An isoleucine on a strand of the target offers a binder two things at once: a hydrophobic side chain to lean on and a backbone open to hydrogen bonding. The target is ATP:cob(I)alamin adenosyltransferase from Terrisporobacter, and its partner is a 64-residue minibinder. All structures and binding effects here are inferred by computation, not observed.

Target sequence: MEDNTCVELNLQTAKKIAEFAEEKAKEIKVPVVISIVDNGGNVILVHRMEDSLLASIDISLNKAYTAASLKMPTDNLKDLCKPGGELYGIQHTNNRLVIFGGGIPFIYKGKVVGAIGVSGGSVEEDICVCEYALREIMTK

Starting binder: RELTEAEKREIRRLVDAVIETGSEEAVRAFLRAMRDFGAPLQDSYNFYYAFPPEAKRIFRELTQ

The two are predicted to dock like this:
């Protein structure tokens, strides 16, 4: 009956997601920065692994913001935003949009409740860390 | 409602099968389990993004 119930991503869950992300990053030996935001794109936490890139602090946060605000993985923007793409130039509409992979929305009970952003490896490595964290939080 | 621990284990098994095989059979079994356990279709996207390309295509066809 109640079809607009808002489920919020709490700090405890965000901490678990970040721990799963760190677990995978350590396994593949890629130091990353992990950012988790709520459904409004507001930061819940930032986990900065030792030896991660300084630039990855802002990049991970912006990846999480982009995924939450557009309700899609940032990797989906790659083809849409290249020259000739329908959304070419979207990153110039504000300072926070990232048009390459490494941000993925977290969906729970039918709603985007937040997102994870990971930066520090290749795009594929960043995506791998995100995907692992979301699978683990949903099944553990 | 919340997924039980047994339901979580089954979803994990089915997701692993989709990732490993990419087969239509695996995608159908996964979607059936999500439905049977009462999980909204949209929650499947937490897993879908990790699927291989052929499984992603099958998922989109079966859910559109």

The starting binder is the current lead. Its third helix lies against that isoleucine, target I107, while its first helix reaches target E136 and T139.

Problem: Is predicted binding worse or better with D43->Y/Y45->F/N46->D?

Solution: Much worse. In the current lead, D43 hydrogen-bonds to the target backbone at K109 and G110, and N46 at I107, which Y45 also touches. The mutant has no reliable pose, perhaps because those bonds are disrupted.

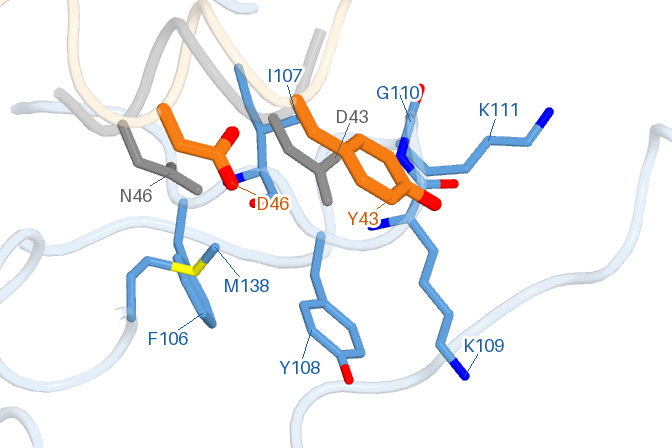
N46->D and D43->Y overlaid on the lead's pose near target I107, K109 and G110, with old side chains gray, new ones orange and target residues blue. Each close-up shows one of several predicted models, with close polar atoms joined by dashes; the text counts only contacts that most of the models share.

Problem: Does R12->E/P40->L/Y49->L improve modelled binding, or is it a liability?

Solution: It's a serious liability. Binder R12 forms a salt bridge with target E136, P40 meets target K109 and G110, and Y49 meets target P73 and I104. No dependable pose emerges; a glutamate facing E136 may be repelled.

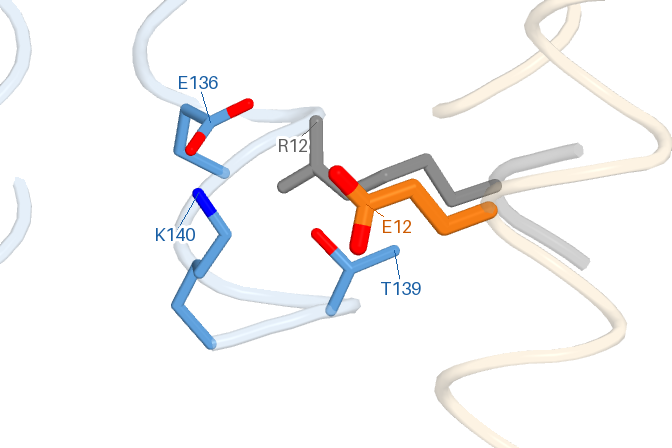
R12->E beside target E136, T139 and K140.

Problem: Might K8->R/Y45->F/N46->Q make this a weaker binder?

Solution: Yes, far weaker in prediction. Binder K8 rests on target T139, and Y45 and N46 on target I107. These conservative mutations leave the placement uncertain, possibly because glutamine is too long for asparagine's backbone bond.

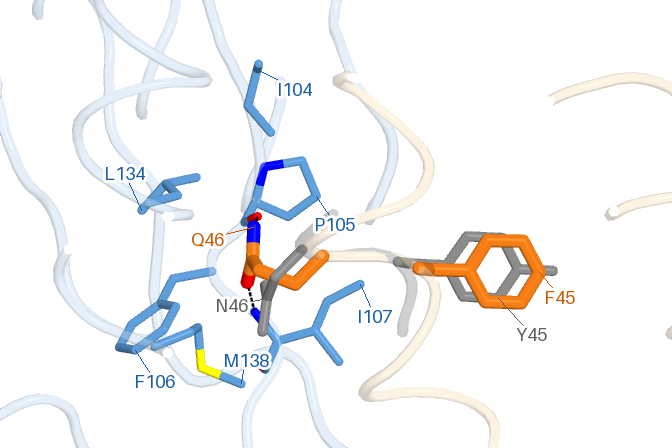
N46->Q and Y45->F near target F106, I107 and M138.

Problem: Is computed binding worse or better with N46->Q/A50->L?

Solution: Far worse, with no settled pose. Glutamine again replaces an asparagine fitted against target F106, I107 and M138, and leucine may crowd target E131, where the small A50 sits.

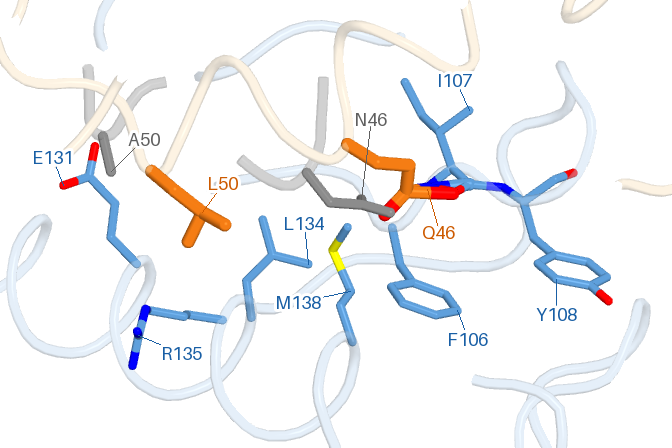
N46->Q and A50->L near target I107, E131 and M138.

Problem: Does K8->P/I11->G/F47->L help or hurt predicted binding?

Solution: It hurts badly. Binder K8 and, faintly, I11 touch target T139, while F47 covers target R135, M138 and T139. The mutant cannot be placed reliably. Proline and glycine may destabilize the first helix, so the leucine cannot be judged separately.

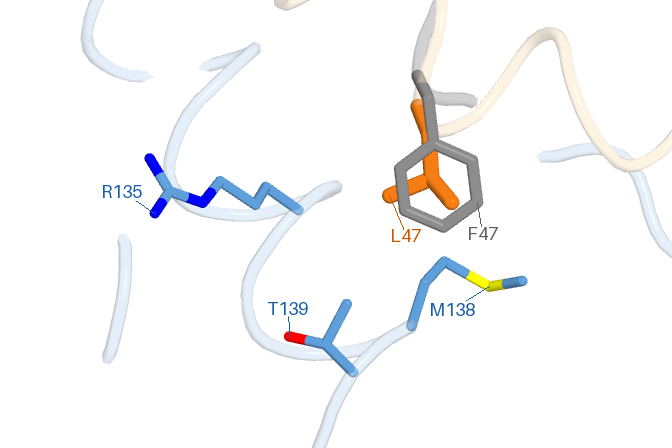
F47->L beside target R135, M138 and T139.

Problem: Would you expect P40->L/Q42->R/F47->M to weaken binding?

Solution: Yes, the predicted loss is large. Binder P40 and Q42 meet the target loop at G110, and F47 meets the target helix. Arginine near target K109 could be unfavorable, but no trustworthy pose is available to check.

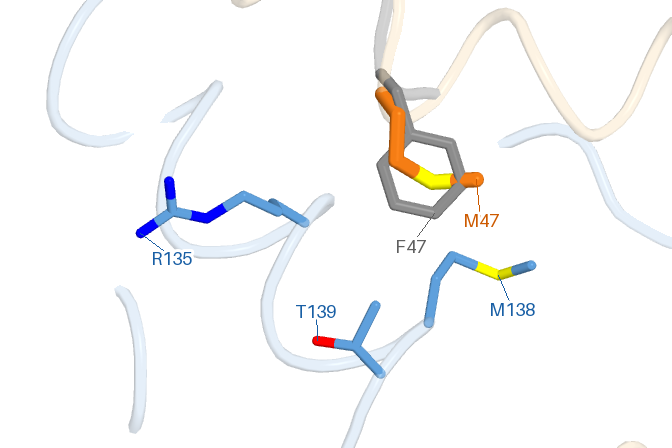
F47->M beside target R135, M138 and T139.

Problem: Is modelled binding worse or better with K8->M/D43->K/A50->Y?

Solution: Much worse, and the pose is unresolved. Lysine cannot accept hydrogen bonds as D43 can at the target loop, and tyrosine may be too bulky beside target E131. The effect of replacing K8 against target T139 is unclear.

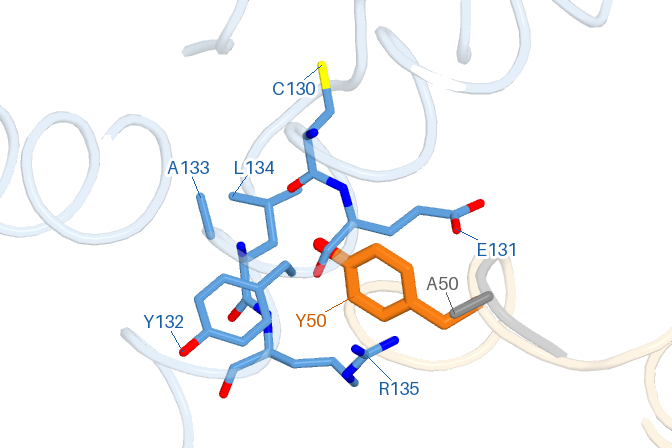
A50->Y overlaid on the lead's pose near target E131, L134 and R135.

Problem: Is K8->D/N46->L/F47->Y an asset or a liability?

Solution: A predicted liability. The binder shifts: residue 8 leaves target T139 for Y108 and K109, residue 46 leaves the target strand for K71, and residue 47 leaves the target helix for I107 and G110. New bonds from D8 and Y47 to the target backbone apparently fail to compensate.

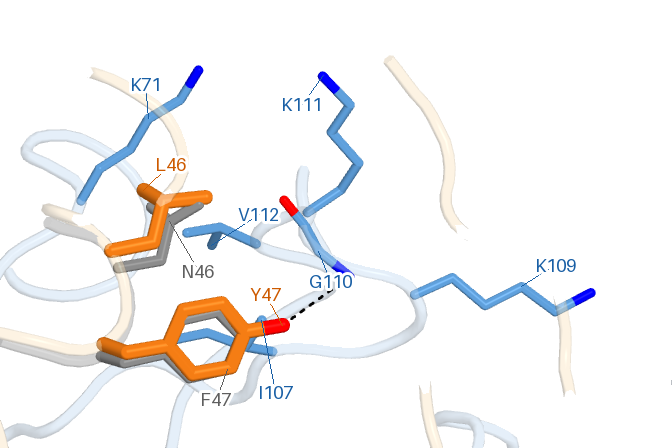
N46->L and F47->Y near target K71, I107 and G110, with the old binder overlaid on the new pose.

Problem: Can you tell whether Q42->Y/A50->F gives a weaker binder?

Solution: Yes, much weaker by computation. Q42 lies against target G110 and A50 against target E131. Aromatic rings may not fit one or both spots, and no convincing pose appears.

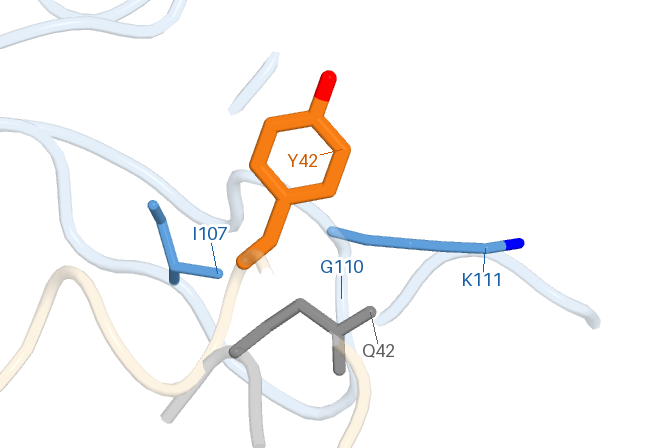
Q42->Y beside target I107, G110 and K111.

Problem: Is predicted binding worse or better with K8->E/I19->L?

Solution: Worse. Residue 8 still touches target T139, residue 19 still grazes target R135, Y49 gains target P105, and R12 is no longer close to the like charge of target K140. These contacts don't explain the decline.

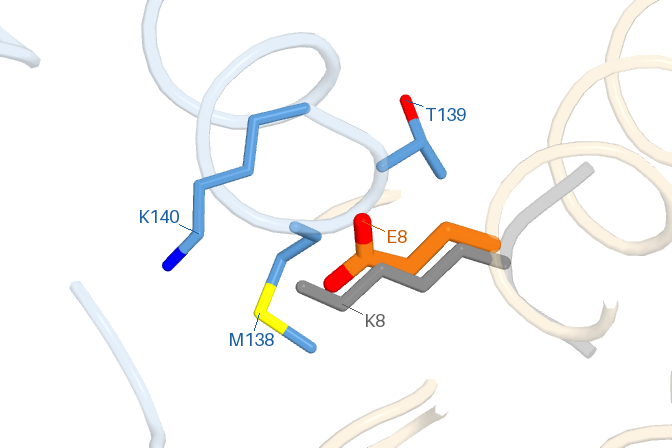
K8->E beside target M138, T139 and K140.

Problem: Does K8->M/D43->E/F47->Y improve computed binding, or is it a liability?

Solution: A major liability, leaving no credible pose. Glutamate keeps D43's charge but may overreach the target loop's backbone. K8 and F47, both against target T139, change too, so the cause stays open.

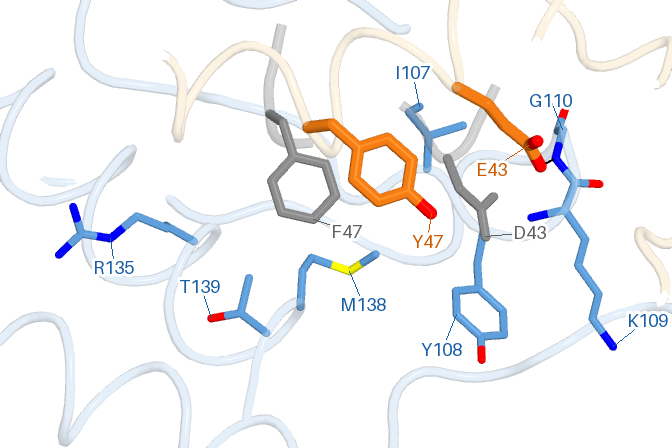
D43->E and F47->Y near target K109, G110, R135 and M138.

Problem: Might A6->E/V15->S/P40->E weaken the binder?

Solution: Not weaker, just about equivalent in prediction. Residue 6 makes no lasting contact, S15 hydrogen-bonds to target R135 where valine only brushes it, and E40 keeps proline's contacts with target K109 and G110. The starting binder remains the current lead.

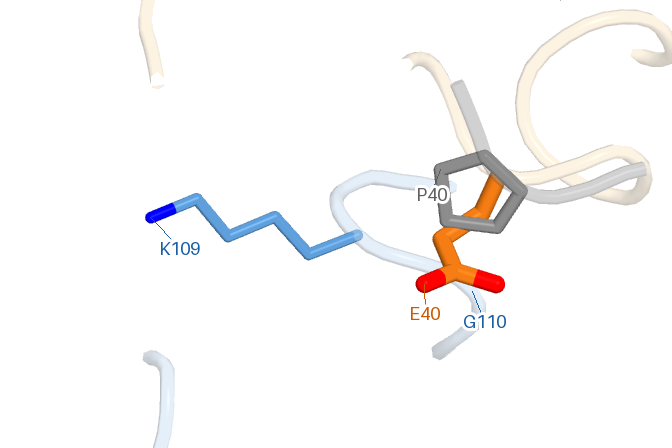
P40->E beside target K109 and G110.

Problem: Is modelled binding worse or better with A39->V/Q42->L/F47->L?

Solution: Better, and this mutant becomes the current lead. L42 keeps target G110 and adds I107, which binder D43 now touches too. V39 newly grazes target M138, and L47 retains target R135 and M138 but loses T139. A50 loosens from target E131. Covering the hydrophobic I107 plausibly helps.

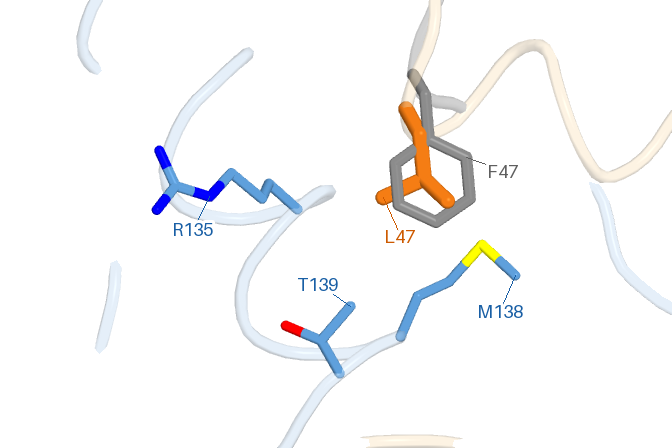
F47->L beside target R135, M138 and T139.

Problem: Does D16->Q/L42->V/L47->H help or hurt predicted binding?

Solution: It hurts greatly, and no firm pose remains. Glutamine cannot keep D16's salt bridge with target R135, valine has less reach toward target I107, and histidine brings polarity to target M138. Any of these could contribute.

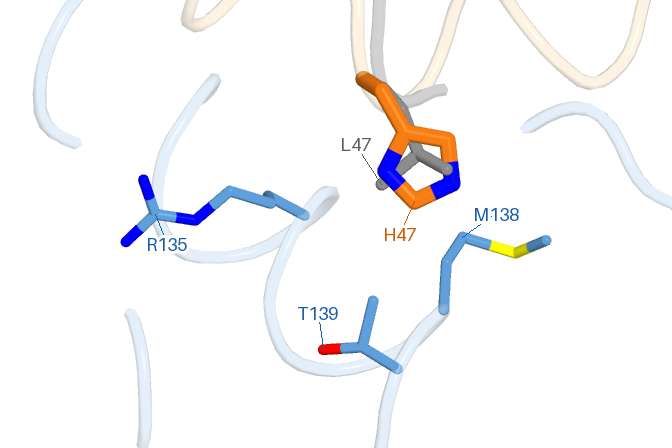
L47->H beside target R135, M138 and T139.

Problem: Would V15->T/A50->S make this a weaker binder?

Solution: Not weaker; predicted stronger, in fact. A50 only skims target E131, whereas S50 touches and hydrogen-bonds to target R135. T15 eases away from that arginine, and Y49 gains target P105. The serine hydroxyl may explain the gain, though it is not tested alone. Both mutations join the current lead.

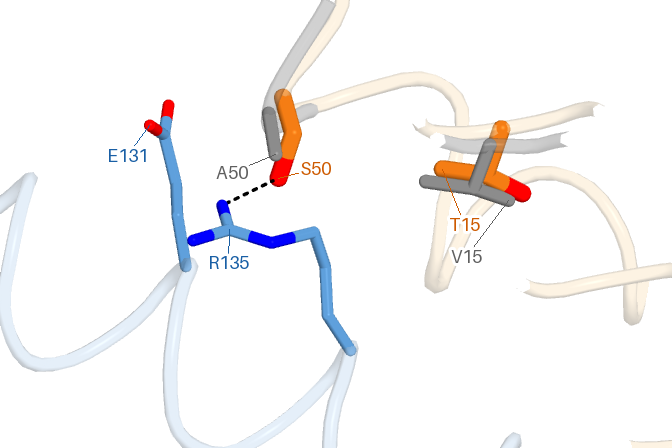
A50->S and V15->T near target E131 and R135.

Problem: Is computed binding worse or better with P40->S/Y45->W/N46->L?

Solution: Far worse, with no reliable placement. P40 touches target K109 and Y45 grazes target I107, but the likelier trouble is that leucine's side chain cannot make N46's bond to the target backbone.

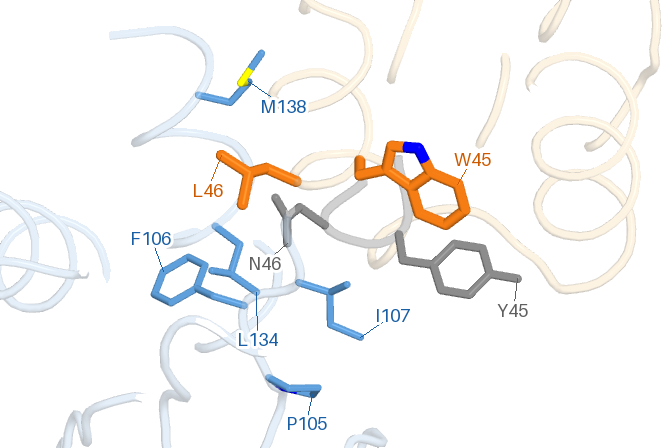
N46->L and Y45->W near target F106, I107 and M138.

Problem: Does V39->A/L42->Q improve modelled binding, or is it a liability?

Solution: It's a liability. Restoring these starting residues takes binder positions 42 and 43 off target I107, and position 39 off target M138. Binder M34 gains target M138 and L47 gains target T139, apparently not enough. The current lead keeps V39 and L42.

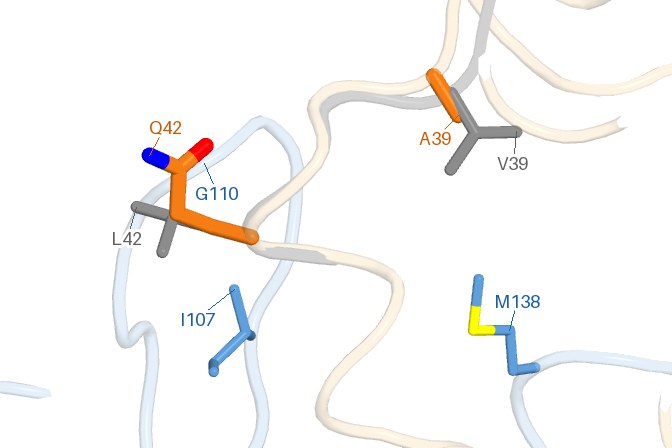
L42->Q and V39->A near target I107, G110 and M138.

Problem: Might E2->Y/L42->Q weaken binding?

Solution: Yes, it is predicted weaker. Q42 again loses target I107, which hints that leucine matters here. Residue 2 trades a faint contact with target Y108 for one with target N4, which binder R1 also meets, while P40 and D43 stop resting against target K109.

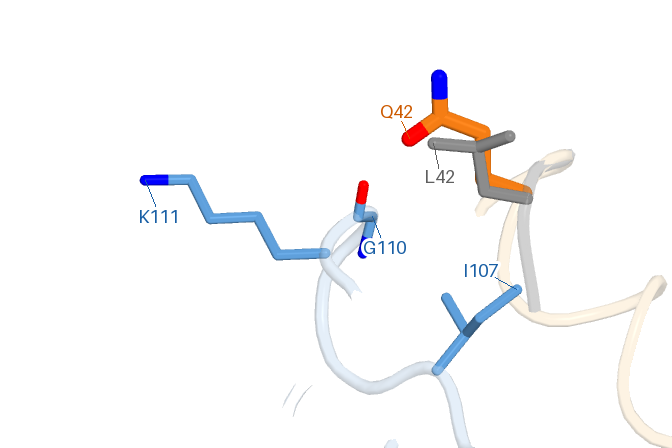
L42->Q beside target I107, G110 and K111.

The best design carries V15->T/A39->V/Q42->L/F47->L/A50->S and is predicted to bind far better than the start, with a confidently modelled interface.

Final binder: RELTEAEKREIRRLTDAVIETGSEEAVRAFLRAMRDFGVPLLDSYNLYYSFPPEAKRIFRELTQ

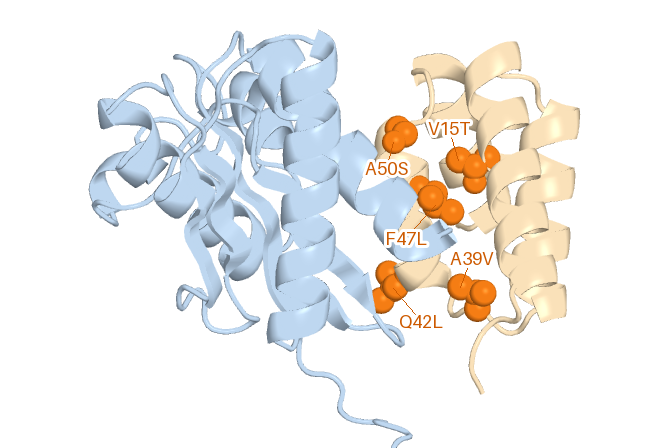
The final complex, with the target pale blue, the binder pale orange and side chains that differ from the start as orange spheres.

What, then, does this target want? The predictions favor short polar side chains, binder D43 and N46, bonded to the target backbone at I107, K109 and G110. Around them they favor hydrophobic cover: L42 on target I107, L47 on target R135 and M138, and the ring of Y49 on target P73, I104 and P105. Along the target helix, they favor a small hydroxyl at binder position 50 for target R135, R12 for target E136, and K8 reaching target T139 and K140.

They disfavor mutants that replace D43 or N46, even conservatively, put bulk at position 50, reverse the charge at 8 or 12, or bring proline and glycine into the first helix. Every mutant combines mutations, so each single-position preference remains an inference.